# Substitutions in a minibinder against an HxlR family regulator

The target was a DNA-binding HxlR family transcriptional regulator from Actinomycetota, possibly a single domain of it.

Target sequence: MTHATGPGSYTGYCPQVQFAAELIGRRWTAAIIGVLTDLGHARFKDIRCRVPGLSDRLLADRLEELEGIGVVAQCPDAIGYSITEKGRELGPILCQLAAWSDRWSTELGDRPGRRAS

Starting binder sequence: NDFLEDFRDLQVSFYRAVDDSDLESYRRYQEIRRELRAIKRAIRRILRRLPRSGSPEARRRAERELRRAYKRFKRIKRKAERLLEEIRREQN

Here is the predicted structure of the unmutated complex.
Amino acid sequence: MTHATGPGSYTGYCPQVQFAAELIGRRWTAAIIGVLTDLGHARFKDIRCRVPGLSDRLLADRLEELEGIGVVAQCPDAIGYSITEKGRELGPILCQLAAWSDRWSTELGDRPGRRAS
Amino acid sequence: NDFLEDFRDLQVSFYRAVDDSDLESYRRYQEIRRELRAIKRAIRRILRRLPRSGSPEARRRAERELRRAYKRFKRIKRKAERLLEEIRREQN
Repeated sequence: MTHATGPGSYTGYCPQVQFAAELIGRRWTAAIIGVLTDLGHARFKDIRCRVPGLSDRLLADRLEELEGIGVVAQCPDAIGYSITEKGRELGPILCQLAAWSDRWSTELGDRPGRRAS
Repeated sequence: NDFLEDFRDLQVSFYRAVDDSDLESYRRYQEIRRELRAIKRAIRRILRRLPRSGSPEARRRAERELRRAYKRFKRIKRKAERLLEEIRREQN
């Protein structure tokens, strides 16, 4: 087992993939990105009401995180948050995750309600 | 951490208030928010440095910087609270 994956060889572990997976895997983060991708721009209350169970405090924390890495931004000419170019690139990735989940939903355990209502 | 909790409480209060405010009030909030974020970064930077201070002089300097940063945060927080009051009053 001393050589299975070299430090400079990318055969299994990728720090970039791990970072991205941990980012989008934080509770509500994918949902917030999804809502903003659909709307382009939304006020704080509009995001919250599209994500059942999301509290104001948790939404504020997630928006602060996402703004800090440039996935979302406030704009001076419109109250609320917009998805950025960087954030829009996550949209297709999240769609593929949703498609994978939907194809295997019966075997992964039935969790209806992941889709927006 | 009391500082981080205060920061979050202000953020939530503003999100609730500015959603239904006008654009002028929103832009004033954004200016204050930029100040708050800058001071938040400054305080975190000092706090990272403080436990690694190599001499008593370096530690004392970092502690003075931290006190100045907290004083500045309190000033910005009061400015934020006054704007929040104005926005709420105008919505009535």

All structures and effects on binding described here were computed, not measured.

## The surface around target Glu64 and Tyr81

The first mutant combined Arg33→Leu with Arg41→Gln and was expected to hurt binding. Arg33, in binder helix 2, had formed salt bridges with target Glu64 and Glu67, hydrogen-bonded to target Tyr81 and rested against target Gln74. Leucine only grazed Gln74, and position 41 made no lasting contact in either form. Removing a positive charge from beside two carboxylates was the likelier cause, and the starting binder remained the working design.

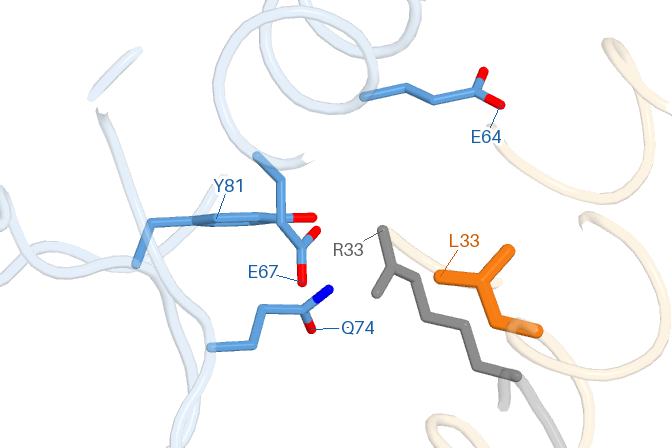
Arg33→Leu beside target Glu64, Glu67, Gln74 and Tyr81, with the old side chain in gray, the new one in orange and target residues in blue. Dashes in these pictures mark polar contacts in a single prediction; a bond that most other predictions lack is treated as absent in the text.

Tyr15→Arg with Arg16→Lys, both in binder helix 1, was computed to be favorable. Tyr15 had lain against target Phe44, Ala60 and Tyr81. Arginine kept the first two contacts and a hydrogen bond to Tyr81, while adding a contact with target Leu63 and salt bridges to target Glu64 and Glu67. Its hydrocarbon stem and charged tip appeared to suit a nonpolar patch bordered by acids. Lys16 preserved a salt bridge with target Asp56 and also reached Phe44. This mutant became the working design.

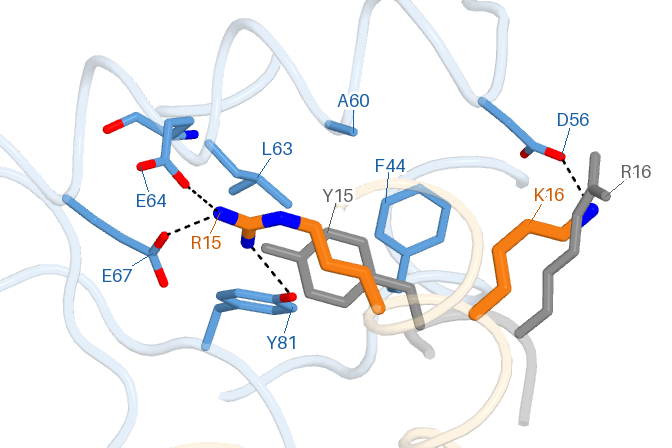
Tyr15→Arg and Arg16→Lys among target Phe44, Asp56, Ala60, Leu63, Glu64, Glu67 and Tyr81.

## The end of helix 1 and target Arg43 to Lys45

Asp9→Met with Asp19→Pro was expected to hurt greatly, and the complex could not be modelled reliably. Binder Asp9 had paired with target Arg57, while Asp19 had hydrogen-bonded to target Arg43 and to the backbone of target Phe44 and Lys45. Neither replacement offered a carboxylate, and proline may also have distorted the helix. Both were discarded.

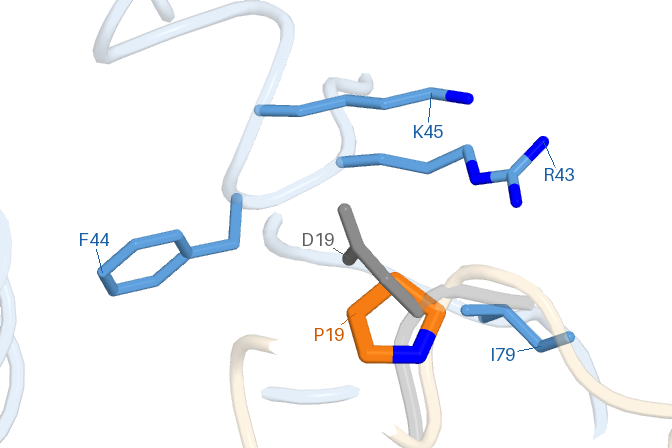
Asp19→Pro near target Arg43, Phe44, Lys45 and Ile79.

The mutant carrying Asp20→Glu and Ser21→Lys was computed to be unfavorable and was dropped. Binder Asp20 had bridged target Arg43 and Lys45, whereas the longer glutamate engaged only Lys45. Position 21, in the binder's connecting loop, brushed target Ile79 both before and after. The shorter acid may have been better placed between the two basic residues.

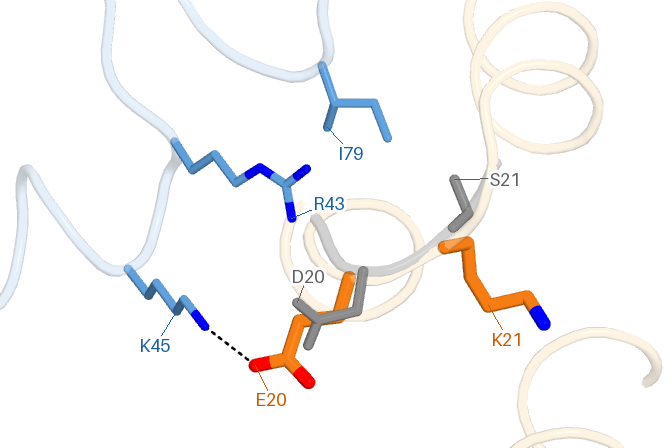
Asp20→Glu and Ser21→Lys near target Arg43, Lys45 and Ile79.

## The target's helical face and adjoining loop

Gln11→Asn together with Arg37→Ile was expected to help, and both were carried forward. In binder helix 1, Gln11 had only skimmed target Glu64, whereas the shorter asparagine hydrogen-bonded to the backbone of target Ala60. In helix 2, isoleucine gave up the salt bridge from Arg37 to Glu64 and made no persistent contact. Binder Arg15 and Arg33 also lost their bridges to Glu64, while Lys40 gained one. The new backbone bond may have outweighed these losses, or Glu64 may have had more basic partners than it could use.

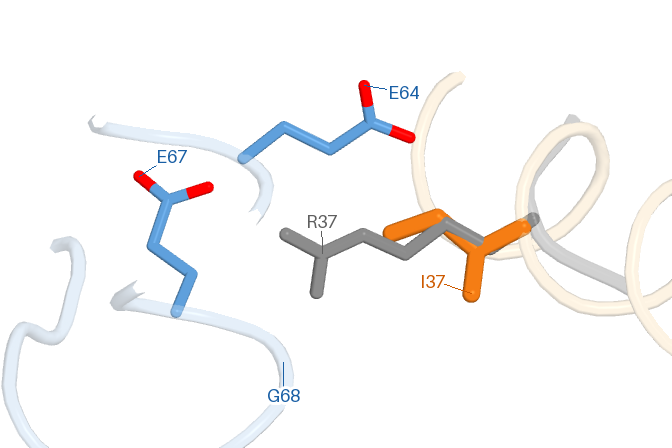
Arg37→Ile near target Glu64, Glu67 and Gly68.

For Tyr29→Gln with Arg33→Gln, the computed effect was neutral, leaving the working design unchanged. Binder Tyr29 had contacted and hydrogen-bonded to target Gln74, and Arg33 by then held only its bridge to target Glu67. Neither glutamine engaged the target consistently, but binder Tyr26 and Gln30 gained contacts with Gln74, perhaps compensating.

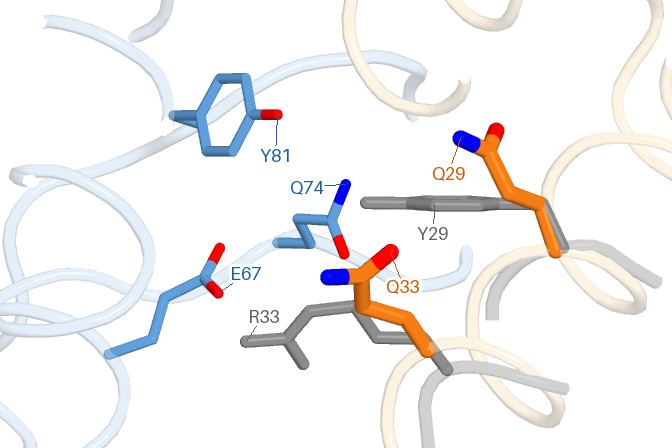
Tyr29→Gln and Arg33→Gln near target Glu67, Gln74 and Tyr81.

Pairing Arg15→Ile with Arg27→Gly was expected to hurt, and neither was retained. Isoleucine touched only target Phe44, forfeiting the arginine's interactions with target Ala60, Glu67 and Tyr81. Binder Asn11 and Val12 lost their hold on Ala60 as well. Glycine removed a salt bridge from helix 2 to target Asp77 and, as a poor helix former, may have added to the cost.

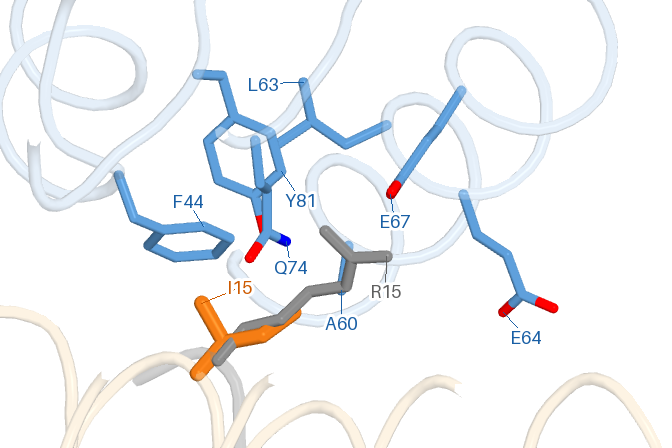
Arg15→Ile among target Phe44, Ala60, Leu63, Glu64, Glu67, Gln74 and Tyr81.

Asn11→His with Val18→Tyr was computed to be strongly unfavorable and was set aside. No trustworthy binding arrangement emerged, so the new contacts were unknown. Binder Asn11 had supplied the hydrogen bond to the target Ala60 backbone, and Val18 had lightly touched target Ile79. Either of the larger rings could have crowded the interface.

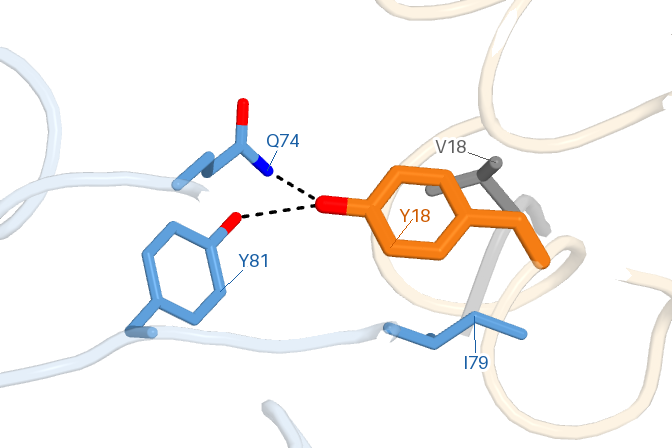
Val18→Tyr near target Gln74, Ile79 and Tyr81.

A large penalty was computed for Asp19→Ser with Tyr26→Arg, which left the binder's placement uncertain and was not pursued. Binder Tyr26 had nestled against target Pro76, Ala78 and Ile79 and hydrogen-bonded to the backbone of target Cys75, Ala78 and Gly80. A flexible arginine was presumably a poor substitute for that ring, and serine lacked the carboxylate that Asp19 had presented to the backbone of target Phe44 and Lys45. Their shares of the penalty could not be separated.

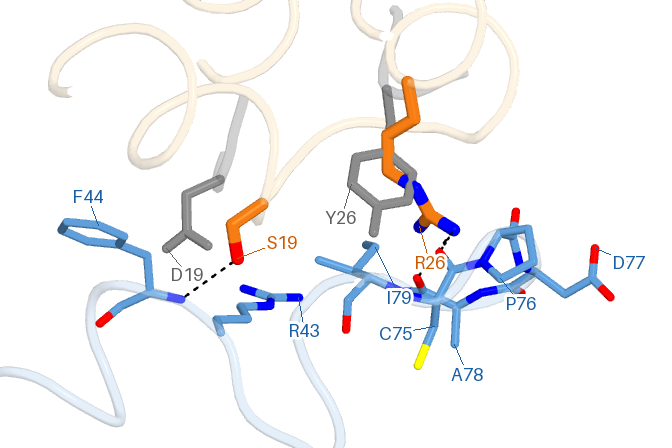
Tyr26→Arg and Asp19→Ser beside target Arg43, Phe44 and the loop from Cys75 to Ile79.

## The margins of the interface

Glu5→Leu with Val12→Leu was expected neither to help nor to hurt, and the working design stood. Binder position 5 lost its salt bridge to target Arg57, while Leu12 lay against target Asp56, Arg57 and Ala60 just as valine had. Binder Arg15 and Arg33 regained bridges to target Glu64 as Lys40 lost its own, suggesting that this acid readily exchanged partners.

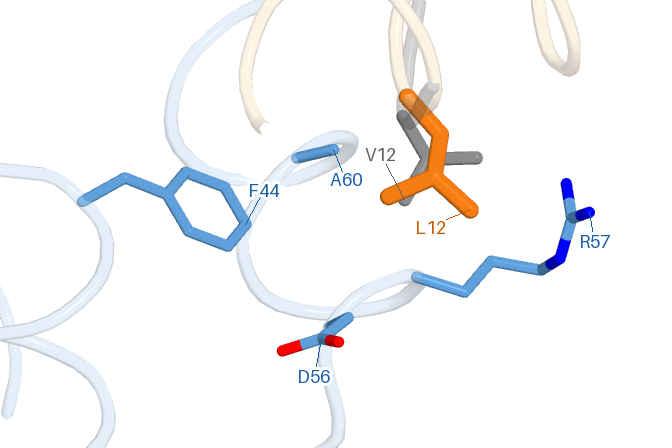
Val12→Leu among target Phe44, Asp56, Arg57 and Ala60.

Tyr29→Gly with Arg33→Leu was also computed to make little difference and was not adopted. Glycine abandoned target Gln74, and leucine traded the bridge to target Glu67 for a glancing contact with Gln74. Binder Gln30 came against Gln74, and binder Arg15 and Ile37 against target Glu64. As with the two glutamines earlier, the original side chains at 29 and 33 appeared dispensable by this stage.

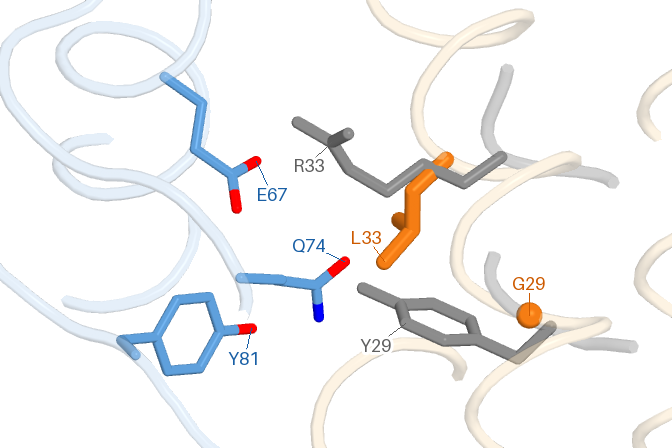
Tyr29→Gly and Arg33→Leu near target Glu67, Gln74 and Tyr81.

Combining Ser21→Ala with Arg33→Leu was computed to be favorable, giving a new working design. Alanine, like serine, only brushed target Ile79, and leucine again gave up the bridge to target Glu67. Elsewhere, binder Arg15 settled against target Glu64, Asp20 recovered a bridge to target Arg43, and Gln30 hydrogen-bonded to the target Gln74 backbone. Neither substitution could be credited alone. Unlike in the first mutant, Arg33 had only one interaction left to lose and binder Arg15 already engaged Glu67, which may explain the different outcome.

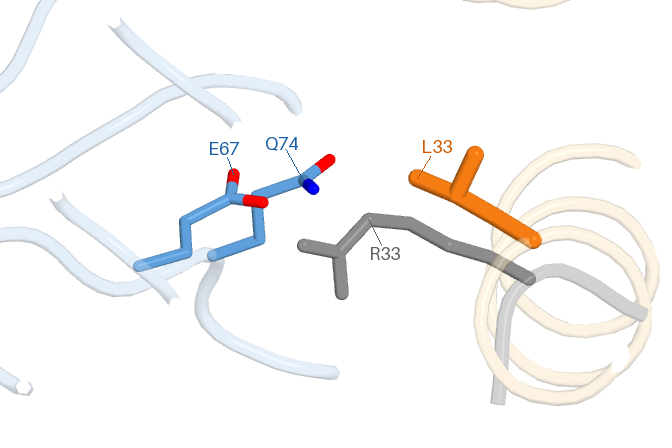
Arg33→Leu near target Glu67 and Gln74.

No appreciable effect was expected from Glu5→Ala with Asp22→Ser, and they were not kept. The bridge from binder position 5 to target Arg57 again disappeared without evident cost, possibly because binder Asp9 also paired with that arginine. Loop position 22 of the binder made only marginal contact with target Ile79 in either form.

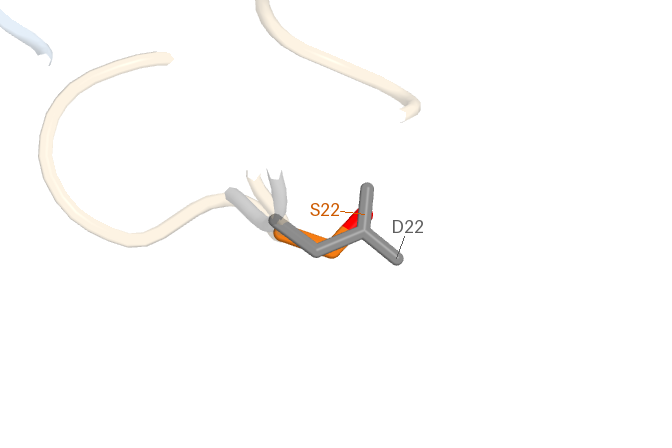
Asp22→Ser, with no target residue close enough to be drawn.

## The center of the interface and its surroundings

Asp19→Arg with Leu23→Arg was expected to hurt severely and was rejected. Binder Arg19 kept its main-chain hydrogen bond to target Arg43 but lost the bonds to the backbone of target Phe44 and Lys45, and it brought a positive charge to an already basic stretch. Arg23 did not maintain the leucine's contacts with target Asp77 and Ile79. Binder Asp20 also lost its bridge to Lys45, and Tyr26 lost part of its grip on the target loop, suggesting that the disturbance had spread.

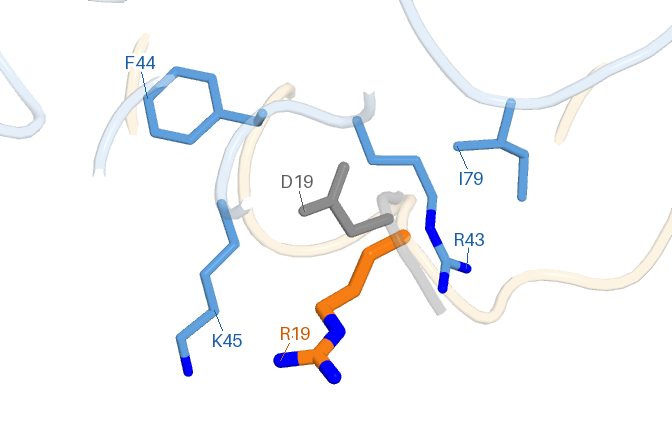
Asp19→Arg near target Arg43, Phe44, Lys45 and Ile79.

The mutant with Arg15→Leu and Leu23→Ile was computed to be highly unfavorable and was likewise discarded. Binder Leu15 fitted against target Phe44, Ala60 and Tyr81 but could neither pair with target Glu67 nor hydrogen-bond to Tyr81, and binder Asn11 and Val12 again lost contact with Ala60. The β-branched Ile23 touched target Asp77 but no longer Ile79. Nonpolar contact alone seemed insufficient at position 15, although the change at 23 may have contributed.

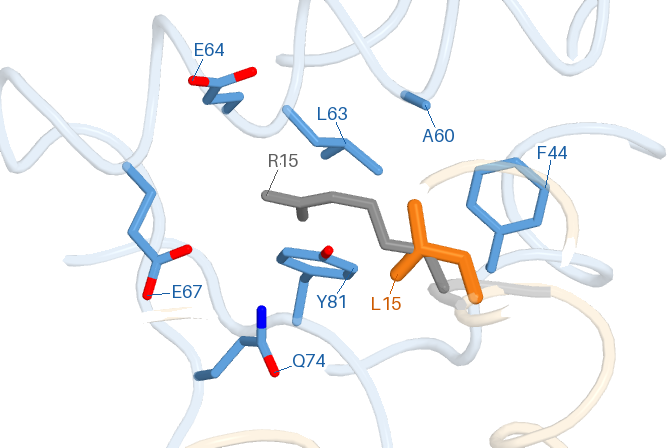
Arg15→Leu among target Phe44, Ala60, Leu63, Glu64, Glu67, Gln74 and Tyr81.

Val12→Tyr with Arg15→Ala was expected to hurt, so the working design was retained. Binder Tyr12 met the same target residues as valine, namely Asp56, Arg57 and Ala60, while Ala15 reached only target Phe44. Binder Arg8 also lost its bridge to target Asp61. The extra bulk at position 12 apparently did not make up for the missing arginine.

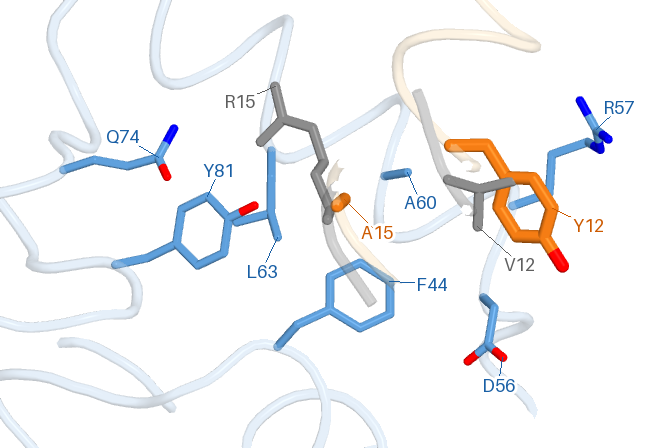
Arg15→Ala and Val12→Tyr among target Phe44, Asp56, Arg57, Ala60, Leu63, Gln74 and Tyr81.

Ser25→Asn with Pro51→Arg was computed to be neutral and was not taken up. Neither binder position made sustained contact with the target before or after substitution, consistent with the lack of effect.

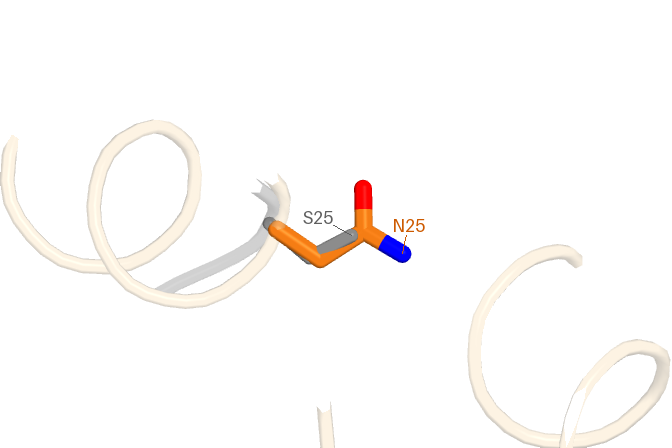
Ser25→Asn, with no target residue close enough to be drawn.

## The final design and the target's preferences

The best design carried Gln11→Asn, Tyr15→Arg, Arg16→Lys, Ser21→Ala, Arg33→Leu and Arg37→Ile. It was computed to be far more favorable than the starting binder, and its interface was modelled with confidence.

Final binder sequence: NDFLEDFRDLNVSFRKAVDDADLESYRRYQEILRELIAIKRAIRRILRRLPRSGSPEARRRAERELRRAYKRFKRIKRKAERLLEEIRREQN

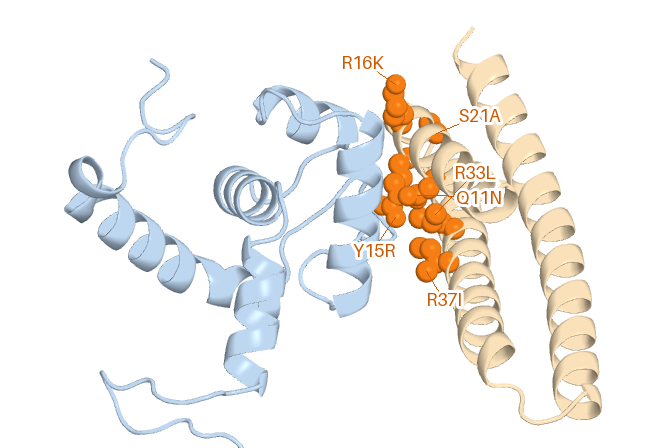
The final complex, with the target in pale blue, the binder in pale orange and side chains that differ from the start as orange spheres.

Because substitutions were made in pairs, the preferences at individual positions were inferred. In binder helix 1, the predictions favored an arginine at 15, spanning target Phe44 and Ala60 to reach Glu67 and Tyr81, and an aspartate at 19, bonding to the backbone of target Phe44 and Lys45. Around these they favored a short amide at 11 for the target Ala60 backbone, a medium-sized aliphatic residue at 12, a lysine at 16 for target Asp56 and an aspartate at 20 between target Arg43 and Lys45. In helix 2, they favored keeping Leu23, Tyr26 and Arg27 against the target loop from Cys75 to Gly80.

Binder positions 5, 22, 25, 29 and 51 appeared tolerant, and with Arg15 in place, the favored designs had nonpolar residues at 37 and then 33. The predictions argued against aliphatic residues at 15, any of the tested replacements for Asp19, larger rings at 11 and 18 together, and added positive charge at 19 to 21, 23 or 26.